# Reshaping an antibody interface with tubulin-specific chaperone A

The starting design was an antibody Fv set against a largely helical surface of tubulin-specific chaperone A from Filarioidea.

Target: MADPAVLRDISIKTGVVKRLVKELCYYEKEEEKSVIKLQAMQGSSDADEHVVKKQIELIQETKQMIPECARRLMNSVESLKKVISEHEAILQNTPEYIAAIEQIKTGTEEYLKIKEATREG

Starting design: VH: QVQLVQSGAEVKKPGASVKVSCKASGYTFTDELFHWVRQAPGQGLEWMGRIIVDDGGTKYAPRLQDRVTMTRDTSTSTVYMELSSLRSEDTAVYYCARPISIVDPGMAVWGQGTTVTVSS VL: DVVMTQSPLSLPVTLGQPASISCKSSQSPDDVVLYYFFNWFQQRPGQSPRRLIYKASNRDSGVPDRFSGSGSGTDFTLKISRVEAEDVGVYYCMQNLLLPYTFGQGTRLEIK

Predicted structure:
Amino acid sequence: MADPAVLRDISIKTGVVKRLVKELCYYEKEEEKSVIKLQAMQGSSDADEHVVKKQIELIQETKQMIPECARRLMNSVESLKKVISEHEAILQNTPEYIAAIEQIKTGTEEYLKIKEATREG
Amino acid sequence: QVQLVQSGAEVKKPGASVKVSCKASGYTFTDELFHWVRQAPGQGLEWMGRIIVDDGGTKYAPRLQDRVTMTRDTSTSTVYMELSSLRSEDTAVYYCARPISIVDPGMAVWGQGTTVTVSS
Amino acid sequence: DVVMTQSPLSLPVTLGQPASISCKSSQSPDDVVLYYFFNWFQQRPGQSPRRLIYKASNRDSGVPDRFSGSGSGTDFTLKISRVEAEDVGVYYCMQNLLLPYTFGQGTRLEIK
């Protein structure tokens, strides 16, 4: 039977990964929305040069948050992996283990998406 | 399928004006914008300006803003570019171009080009 | 105005070999927004320009997958993995972020 303190630690760390994935997705969605808005401004007679430049600044600010969030995500994924590897024998088939593995996969996939986009530059 | 068909070639003398047309077909001629781009013989591409069909709003390249006028006629799905006070260096192929969606305001679809020759 | 500087300006290539074209924008290195407004065009002999790539890396409909775009900041690249005879022409980079919109000088691709 798995140690309750280890299960609690894994659940907490899984929650941190999950929140950082959500935060990263939020910034990516905000960036996408802001770019679409800028493109619509360029097709509009009403948007002047000043409004366009402010929108560009907003996109830059949102985009700057993504690398920092991605670094925190990967650190949290590595921390969770470490705890799992140290206790793997006693964790099999626990709900906490299954949830952690799923979030490690999700978090790693999101991180690699950001790293791939950066390397293409 | 969106197509842009431009008016025929023109030969002009220095000091004259030229008006090139670009007729859109294949989809609804609505809240779209059209770019005009020119290319002198053996030279690269120069963006001249764009017009928004809905309200006729224009933005022109600063080098040309004193001489270029862009208009549209929504009843015929046609946009126009007029360049006045022509000089020999205005000899070029003139293209219209448009986006295919409101979220991509780029030059996805191009007309066949209109050759304008300015000679004395 | 934003100056778009291409290299090389002349690119002789053997059929079946890769080709690479570079484009640099004169905008500030800190402007990460340019990526979304960066385009590549192809102009075959005697034809109108054709957009190949938009948003730096997205191929337009009907563009063969041997064409790819990449870049970040102010430095962008168009690659052709295996050049075919139909690829002969002039290639232009272009930005539509800041008015006036501007093109690079063009890169003439020819078959040796």
């Amino acid at each position: 039977m798995a140690d309750p303190a280890v299960l609690r630690d894994i659940s907490i760390k899984t929650g941190v990964v999950k929140r950082l994935v959500k935060e990263l997705c939020y910034y990516e969605k905000e960036e996408e929305k802001s770019v679409i808005k800028l493109q619509a401004m360029q097709g509009s007679s009403d948007a002047d040069e000043h409004v366009v430049k402010k929108q560009i600044e907003l996109i830059q600010e949102t985009k700057q948050m993504i690398p920092e969030c991605a670094r925190r995500l990967m650190n949290s994924v590595e921390s969770l992996k470490k705890v799992i590897s140290e206790h793997e024998a006693i964790l099999q088939n626990t709900p906490e283990y299954i949830a952690a593995i799923e979030q490690i996969k999700t978090g790693t996939e999101e991180y690699l998406k950001i790293k791939e986009a950066t390397r293409e530059g | 399928q969106v197509q842009l068909v431009q008016s025929g070639a023109e030969v002009k003398k220095p000091g004259a004006s030229v008006k090139v047309s670009c007729k859109a077909s294949g989809y609804t001629f609505t809240d779209e914008l059209f770019h005009w781009v020119r290319q002198a013989p053996g030279q690269g591409l120069e963006w001249m300006g764009r017009i928004i069909v809905d309200d006729g709003g224009t933005k022109y390249a600063p080098r040309l803003q004193d001489r270029v006028t862009m208009t549209r006629d929504t009843s015929t799905s046609t946009v126009y570019m007029e360049l006045s006070s022509l000089r020999s260096e205005d000899t070029a192929v003139y293209y219209c171009a448009r986006p295919i969606s409101i979220v991509d305001p780029g030059m996805a679809v191009w007309g066949q080009g209109t050759t304008v020759t300015v000679s004395s | 105005d934003v100056v778009m500087t291409q290299s090389p300006l002349s690119l002789p290539v053997t059929l079946g070999q890769p080709a690479s074209i570079s484009c640099k924008s004169s905008q500030s290195p800190d402007d990460v927004v340019l990526y979304y407004f960066f385009n590549w065009f192809q102009q075959r002999p005697g034809q109108s320009p054709r957009r190949l790539i938009y948003k730096a890396s997205n191929r337009d409909s009907g563009v063969p997958d041997r064409f790819s775009g990449s870049g970040s900041g102010t430095d962008f690249t168009l690659k052709i993995s295996r050049v075919e005879a139909e690829d002969v022409g002039v290639y232009y980079c272009m930005q539509n972020l800041l008015l006036p919109y501007t093109f690079g000088q063009g890169t003439r691709l020819e078959i040796k």

All structures were computed, and every statement about binding reflects a prediction, not a measurement. HC and LC mark the antibody's heavy and light chains, each numbered sequentially; residues without a prefix belong to the target.

In CDR-L1, LC V32 and LC V33 lay against Q60, LC Y36 hydrogen-bonded to E31, and LC F37 covered L38, Q39 and Q42. The CDR-L3 backbone hydrogen-bonded to Q42. CDR-H2 met the stretch from Q42 to S45, while CDR-H3 rested on Q39.

Each variant was made from, and compared with, the best design so far, called the reference.

## 1. HC V103Y

HC V103, in CDR-H3, only grazed I36 and Q39. Substituting tyrosine left predicted affinity about the same, and the reference stood. The ring settled against I36, but contacts with S45 and Q42 were lost elsewhere, perhaps offsetting any gain.

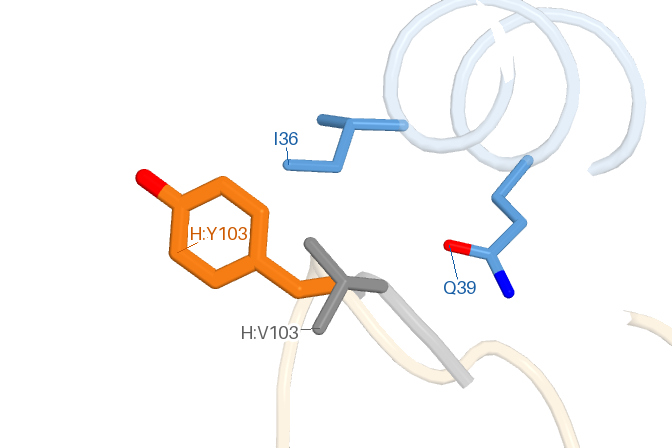
HC V103Y beside I36 and Q39, with the old side chain gray, the new one orange and target residues blue. Here and below, any dashes link polar atoms that lie close in one sampled model; some don't hold up in repeat predictions, and the text doesn't count them.

## 2. HC I102K + HC P105S + LC Y35E

HC P105 rested on Q39, whereas HC I102 and LC Y35 had no lasting target contact. Predicted binding was far stronger, and this variant became the reference.

LC E35 formed a salt bridge with K63, HC S105 hydrogen-bonded to Q42, and HC K102 found no steady partner. LC Y36 also gained a hydrogen bond to K63, while LC L97 lost its backbone bond to Q42. Pairing a carboxylate with the target's lysine plausibly helped, although that substitution was not isolated.

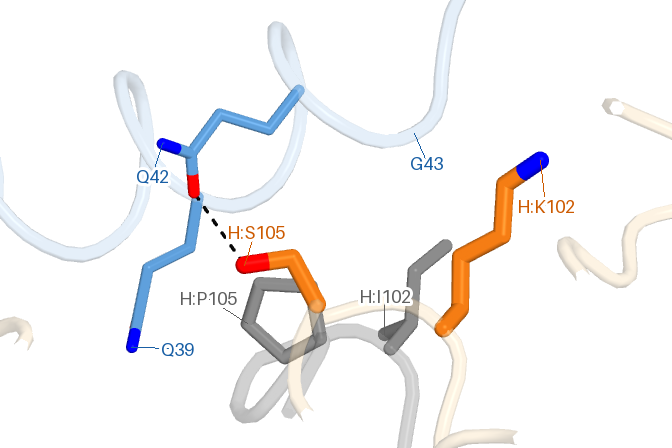
HC P105S and HC I102K, with Q39, Q42 and G43.

## 3. HC D55S + LC Y36F + LC N96S + LC Y101L

HC D55 hydrogen-bonded to S45, LC Y36 to E31 and K63, and the LC N96 backbone to Q42, which LC Y101 brushed. Predicted affinity fell sharply, and the variant was dropped.

No reliable pose emerged, so new contacts could not be assigned. Phenylalanine lacks tyrosine's hydrogen-bonding hydroxyl, a possible cost, but any of the substitutions could have contributed.

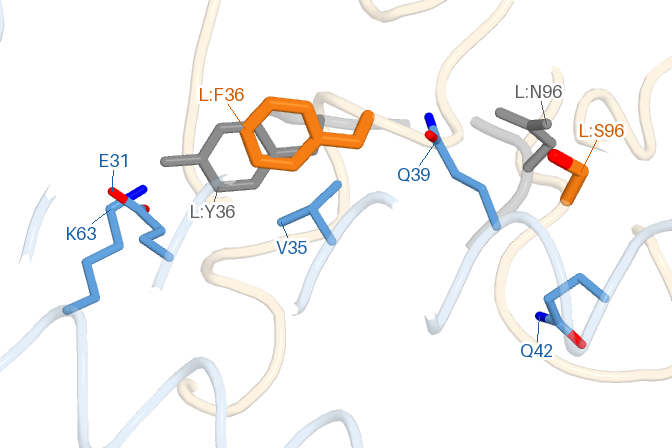
LC Y36F and LC N96S, with E31, V35, Q42 and K63.

## 4. LC D30Y + LC V32L + LC V33A + LC Y36Q

Within CDR-L1, LC D30 touched I56 and Q60, LC V32 met K63, LC V33 lay on I59 and Q60, and LC Y36 engaged E31, V35 and K63. The combination was predicted to be advantageous and was carried forward.

LC Y30 lay across I56 and E57, LC L32 spanned Q60, K63 and Q64, and LC Q36 kept a hydrogen bond to E31. Q60 now bonded to the backbone of LC D31, LC L32 and LC A33 instead of LC P29. The small alanine may have let the loop settle around Q60, whose amide can both donate and accept hydrogen bonds.

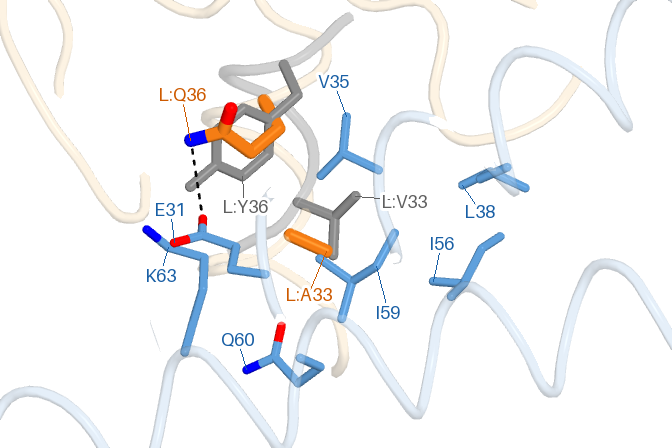
LC Y36Q and LC V33A, with E31, V35, I59 and Q60.

## 5. LC L98R

LC L98, in CDR-L3, had only a glancing contact with I56. Arginine was predicted to destabilize the complex severely and was not kept. The antibody adopted a different pose, with LC R98 against D46. A long, charged side chain may have been poorly suited to the hydrophobic neighborhood of I56.

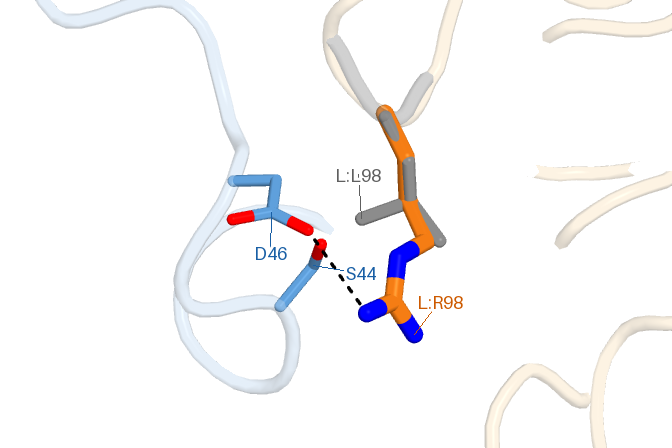
LC L98R near S44 and D46, with the old binder laid onto the new pose.

## 6. HC D55S + HC G57T + HC S105H

HC D55 hydrogen-bonded to S45, which HC G57 skimmed, and HC S105 touched Q39 and bonded to Q42. The predicted effect was negative, so the reference remained.

HC T57 leaned on S45, but HC S55 made no hydrogen bond there. HC H105 left Q42 for G43 and a bond to the Q39 backbone. These contacts may not have repaid those lost, though no single cause was isolated.

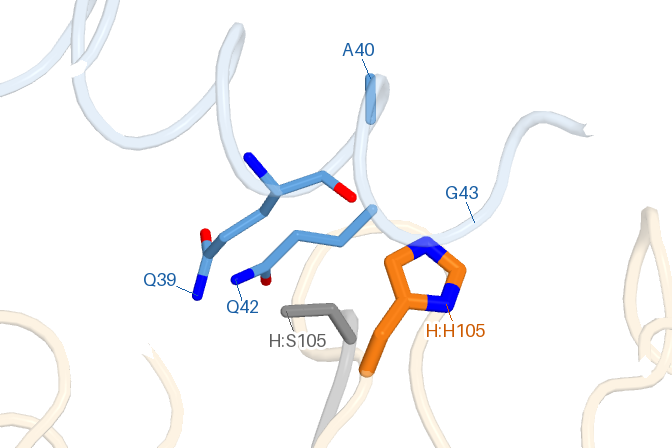
HC S105H, with Q39, A40, Q42 and G43.

## 7. HC V103R

In the reference, HC V103 sat against I36. With arginine, predicted binding was weaker, and valine stayed. HC R103 formed a salt bridge with E61 in a different pose. The charge probably suited I36 less well than valine or an aromatic ring did, and a new ion pair did not guarantee a better interface.

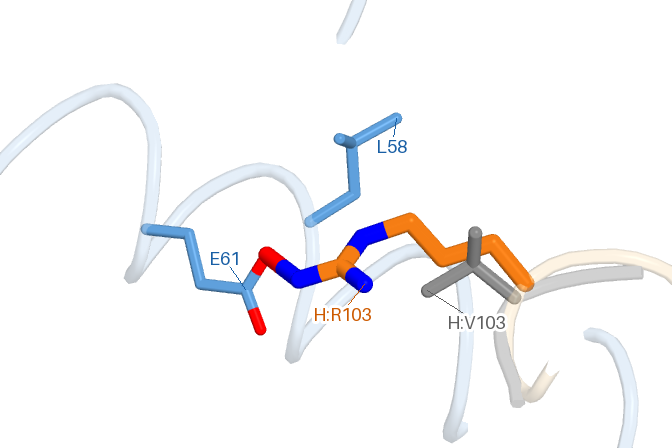
HC V103R near L58 and E61, with the old binder laid onto the new pose.

## 8. LC P29E

LC P29 scarcely reached Q60. Predicted affinity rose with glutamate, making this variant the reference.

LC E29 itself remained marginal, but LC D31 gained a further hydrogen bond to Q60 and LC Q36 came against K63. Removing proline's backbone constraint may have let the loop adjust; the glutamate's own contacts did not explain the gain.

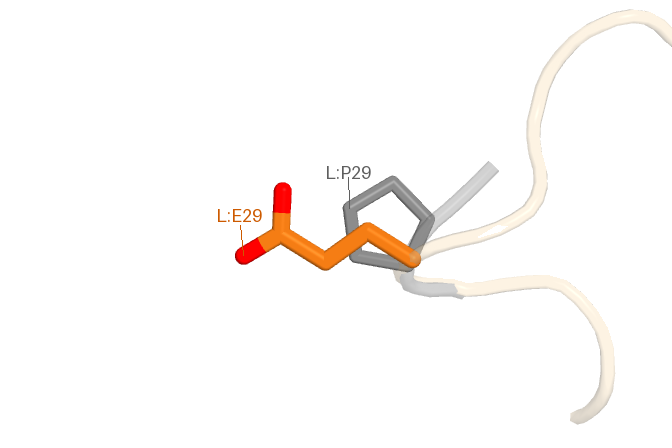
LC P29E, with no target residue close enough to be drawn.

## 9. HC R50N + LC Y30K + LC L32Q

HC R50 grazed Q42 and S44. LC Y30 covered I56, E57 and Q60, and LC L32 covered Q60, K63 and Q64. The set was predicted to be highly damaging and was discarded.

HC N50 had no steady contact, while LC K30 and LC Q32 only skimmed the target. LC A33 lost its backbone bond to Q60, although LC Y101 gained a bond to Q42. Trading broad nonpolar surfaces for flexible polar side chains probably loosened CDR-L1.

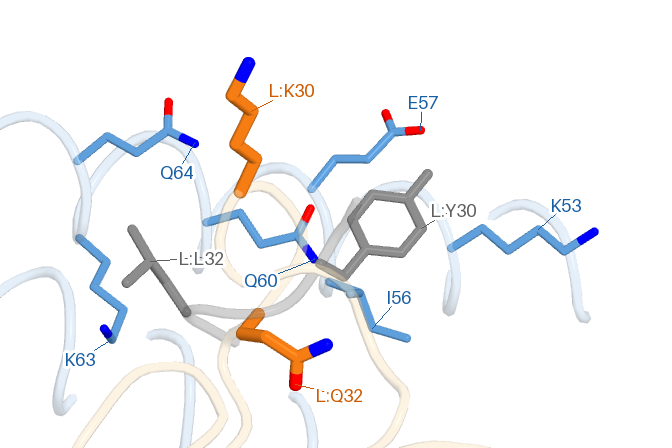
LC L32Q and LC Y30K, with I56, E57, Q60, K63 and Q64.

## 10. HC R50S

Here HC R50, at the fringe of Q42 and S44, was replaced alone. Serine was predicted to be tolerated but brought no clear gain, so the reference held. HC S50 made no lasting contact, and the LC E29 backbone gained a bond to Q60. The arginine therefore seemed dispensable.

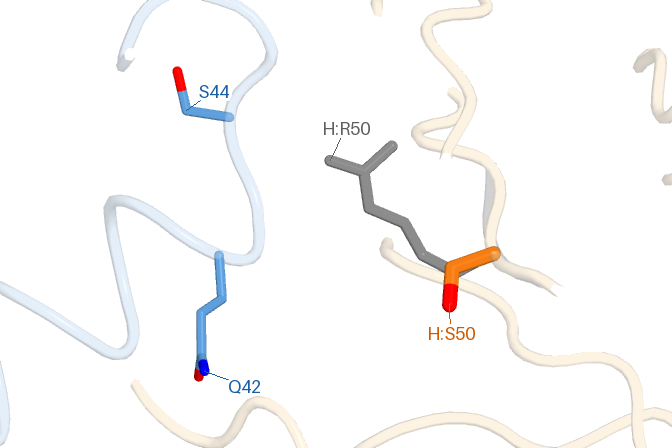
HC R50S beside Q42 and S44.

## 11. HC S105P

HC S105, which touched Q39 and hydrogen-bonded to Q42, was returned to proline. Predicted binding was essentially unchanged, and serine was retained.

Proline lay against both glutamines without the hydrogen bond, and LC Q36 lost contact with K63. Neither interaction appeared essential, suggesting that the gain in variant 2 owed more to its other substitutions.

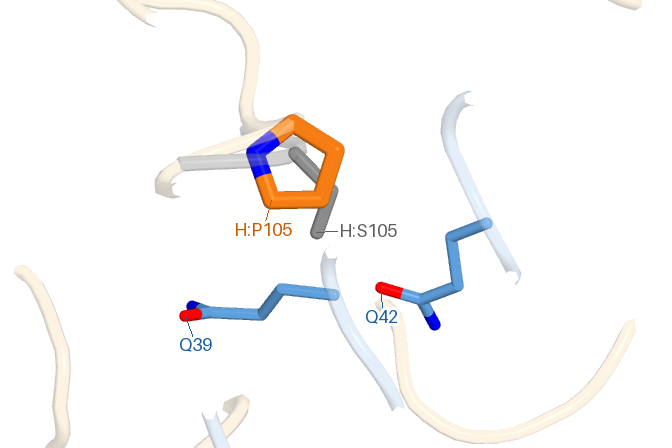
HC S105P beside Q39 and Q42.

## 12. HC R50Y + LC E29Y + LC L32Y

HC R50 lightly touched Q42 and S44, LC E29 brushed Q60, and LC L32 lay along Q60, K63 and Q64. The predicted effect of these tyrosines was strongly negative, and none was kept.

The pose changed: HC Y50 hydrogen-bonded to D48, LC Y29 met S44, and LC Y32 just reached K37. The rings may together have been too bulky for the previous fit.

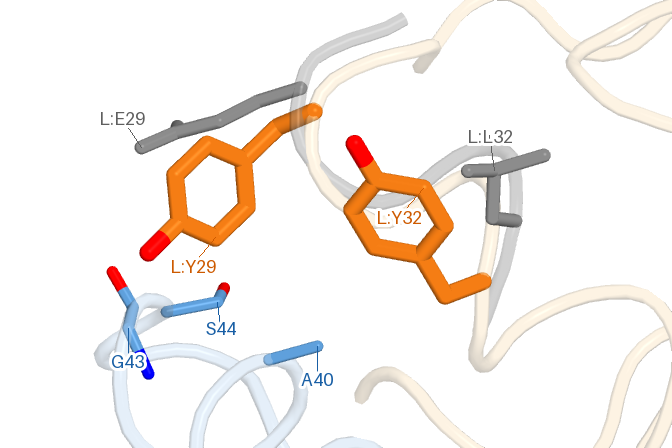
LC L32Y and LC E29Y, with A40, G43 and S44 and the old binder laid onto the new pose.

## 13. HC S105G + LC E29A + LC A33V + LC Y101P

HC S105 engaged Q39 and Q42, and LC A33 sat on I59 and Q60. LC E29 and LC Y101 grazed Q60 and Q42, respectively. Predicted affinity fell steeply, leaving the reference in place.

HC G105 and LC P101 made no steady contact, and LC A29 stayed marginal. LC V33 still met I59 and Q60, but LC D31 lost its backbone bond to Q60. Lost CDR-H3 packing and a disturbed CDR-L1 may both have mattered.

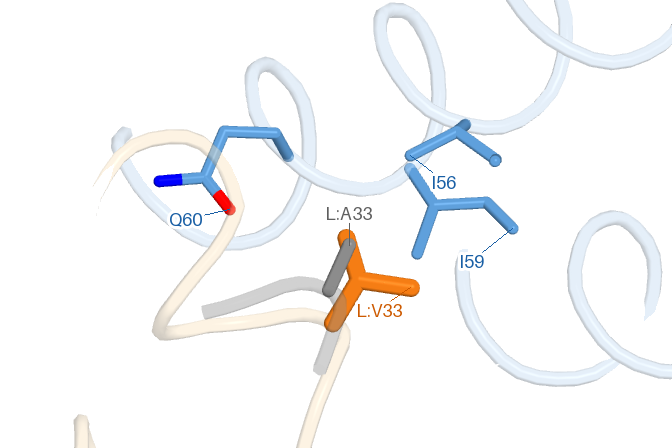
LC A33V, with I56, I59 and Q60.

## 14. LC A33V

This variant changed only LC A33, which nestled against I59 and Q60. Valine was predicted to destabilize the complex, so alanine stayed.

LC V33 kept its backbone bond to Q60 and added contact with I56. However, the LC D31 backbone again lost Q60, and contacts with Q39 and K63 lapsed elsewhere. The branched side chain probably gained local packing at the expense of the whole loop's fit.

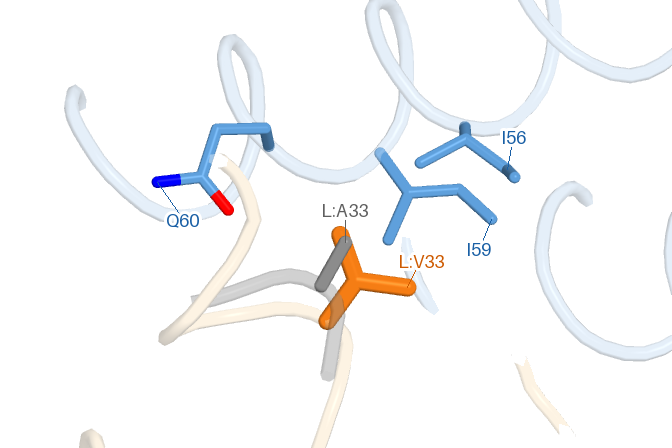
LC A33V beside I56, I59 and Q60.

## 15. HC S105P + LC Q36H + LC F37L + LC L97F

HC S105 met Q39 and Q42, LC Q36 bonded to E31, and LC L97 touched I56. LC F37 spread over V35, L38, Q39 and Q42. Predicted binding was much weaker, and the variant was set aside.

HC P105 retained Q39, LC H36 the bond to E31, and LC F97 the contact with I56, but LC L37 reached only L38. Since HC S105P alone had been neutral, lost aromatic coverage at LC 37 was a plausible, unproven cause.

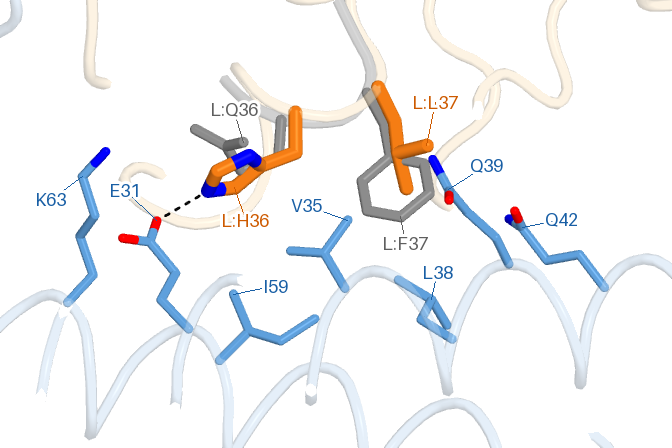
LC F37L and LC Q36H, with E31, V35, L38, Q39 and Q42.

## 16. LC Y30L + LC A33D + LC Y101N

LC Y30 covered I56, E57 and Q60, LC A33 faced I59 and Q60, and LC Y101 skimmed Q42. These substitutions were predicted to be severely damaging and were not adopted.

The pose was too uncertain for contacts to explain the result. Burying aspartate's charge beside I59 could have been costly, as could losing either tyrosine.

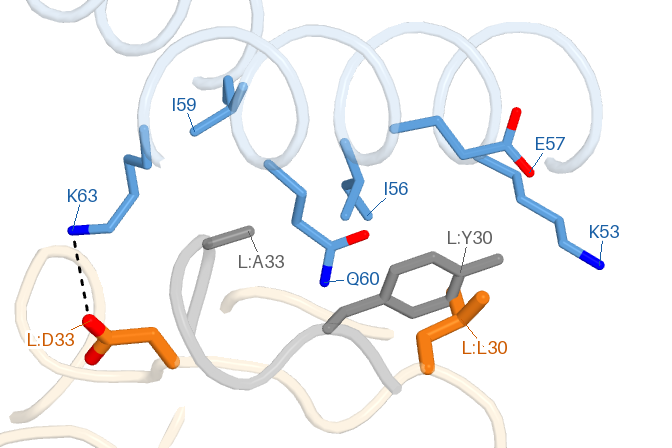
LC Y30L and LC A33D, with I56, E57, I59 and Q60.

## 17. HC V103Y

HC V103, resting on I36, was again replaced by tyrosine, now alongside the remodeled CDR-L1. Predicted affinity hardly moved, and the reference was unchanged. The ring also rested on I36, so its extra size apparently added nothing useful.

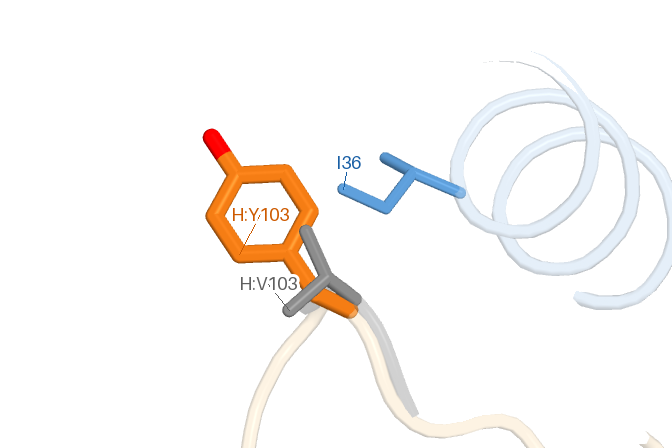
HC V103Y beside I36.

## The final design

Variant 8 was the best overall, carrying HC I102K + HC P105S + LC P29E + LC D30Y + LC V32L + LC V33A + LC Y35E + LC Y36Q. Its predicted binding was far stronger than the starting design's, although confidence in the modeled interface was only moderate.

Final design: VH: QVQLVQSGAEVKKPGASVKVSCKASGYTFTDELFHWVRQAPGQGLEWMGRIIVDDGGTKYAPRLQDRVTMTRDTSTSTVYMELSSLRSEDTAVYYCARPISKVDSGMAVWGQGTTVTVSS VL: DVVMTQSPLSLPVTLGQPASISCKSSQSEYDLALEQFFNWFQQRPGQSPRRLIYKASNRDSGVPDRFSGSGSGTDFTLKISRVEAEDVGVYYCMQNLLLPYTFGQGTRLEIK

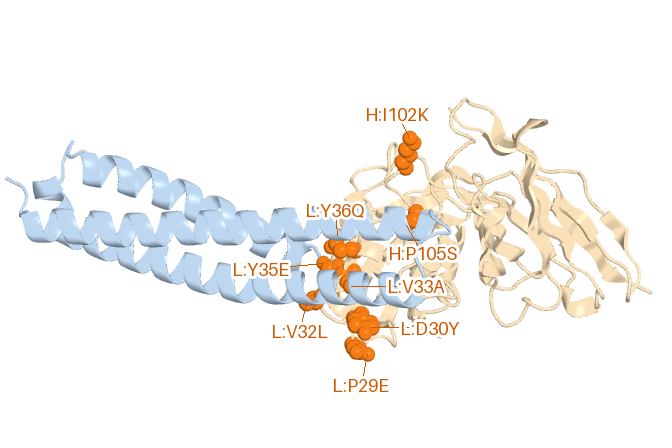
The final complex, with the target pale blue, the binder pale orange and side chains that differ from the start as orange spheres.

## What this target wants from a binder

The predictions favored an interface carried by CDR-L1, with the backbone of LC 31 to 33 hydrogen-bonded to Q60. Single substitutions supported small alanine over valine at LC 33 and glutamate over proline at LC 29.

Evidence from combined substitutions was less direct. It favored an aromatic ring at LC 30 over I56 and E57, leucine at LC 32 along Q60, K63 and Q64, an acid at LC 35 facing K63, a hydrogen-bond donor at LC 36 for E31, and phenylalanine at LC 37 across V35, L38, Q39 and Q42.

The heavy chain allowed more choice: valine or tyrosine at HC 103 against I36, serine or proline at HC 105 against Q39 and Q42, and arginine or serine at HC 50.

The predictions disfavored arginine at LC 98 or HC 103, and combinations that placed polar or bulkier residues at LC 32, a charge at LC 33, or a nonaromatic residue at LC 30 or LC 37. Preserving the fit around Q60 appeared to matter more than adding an isolated contact.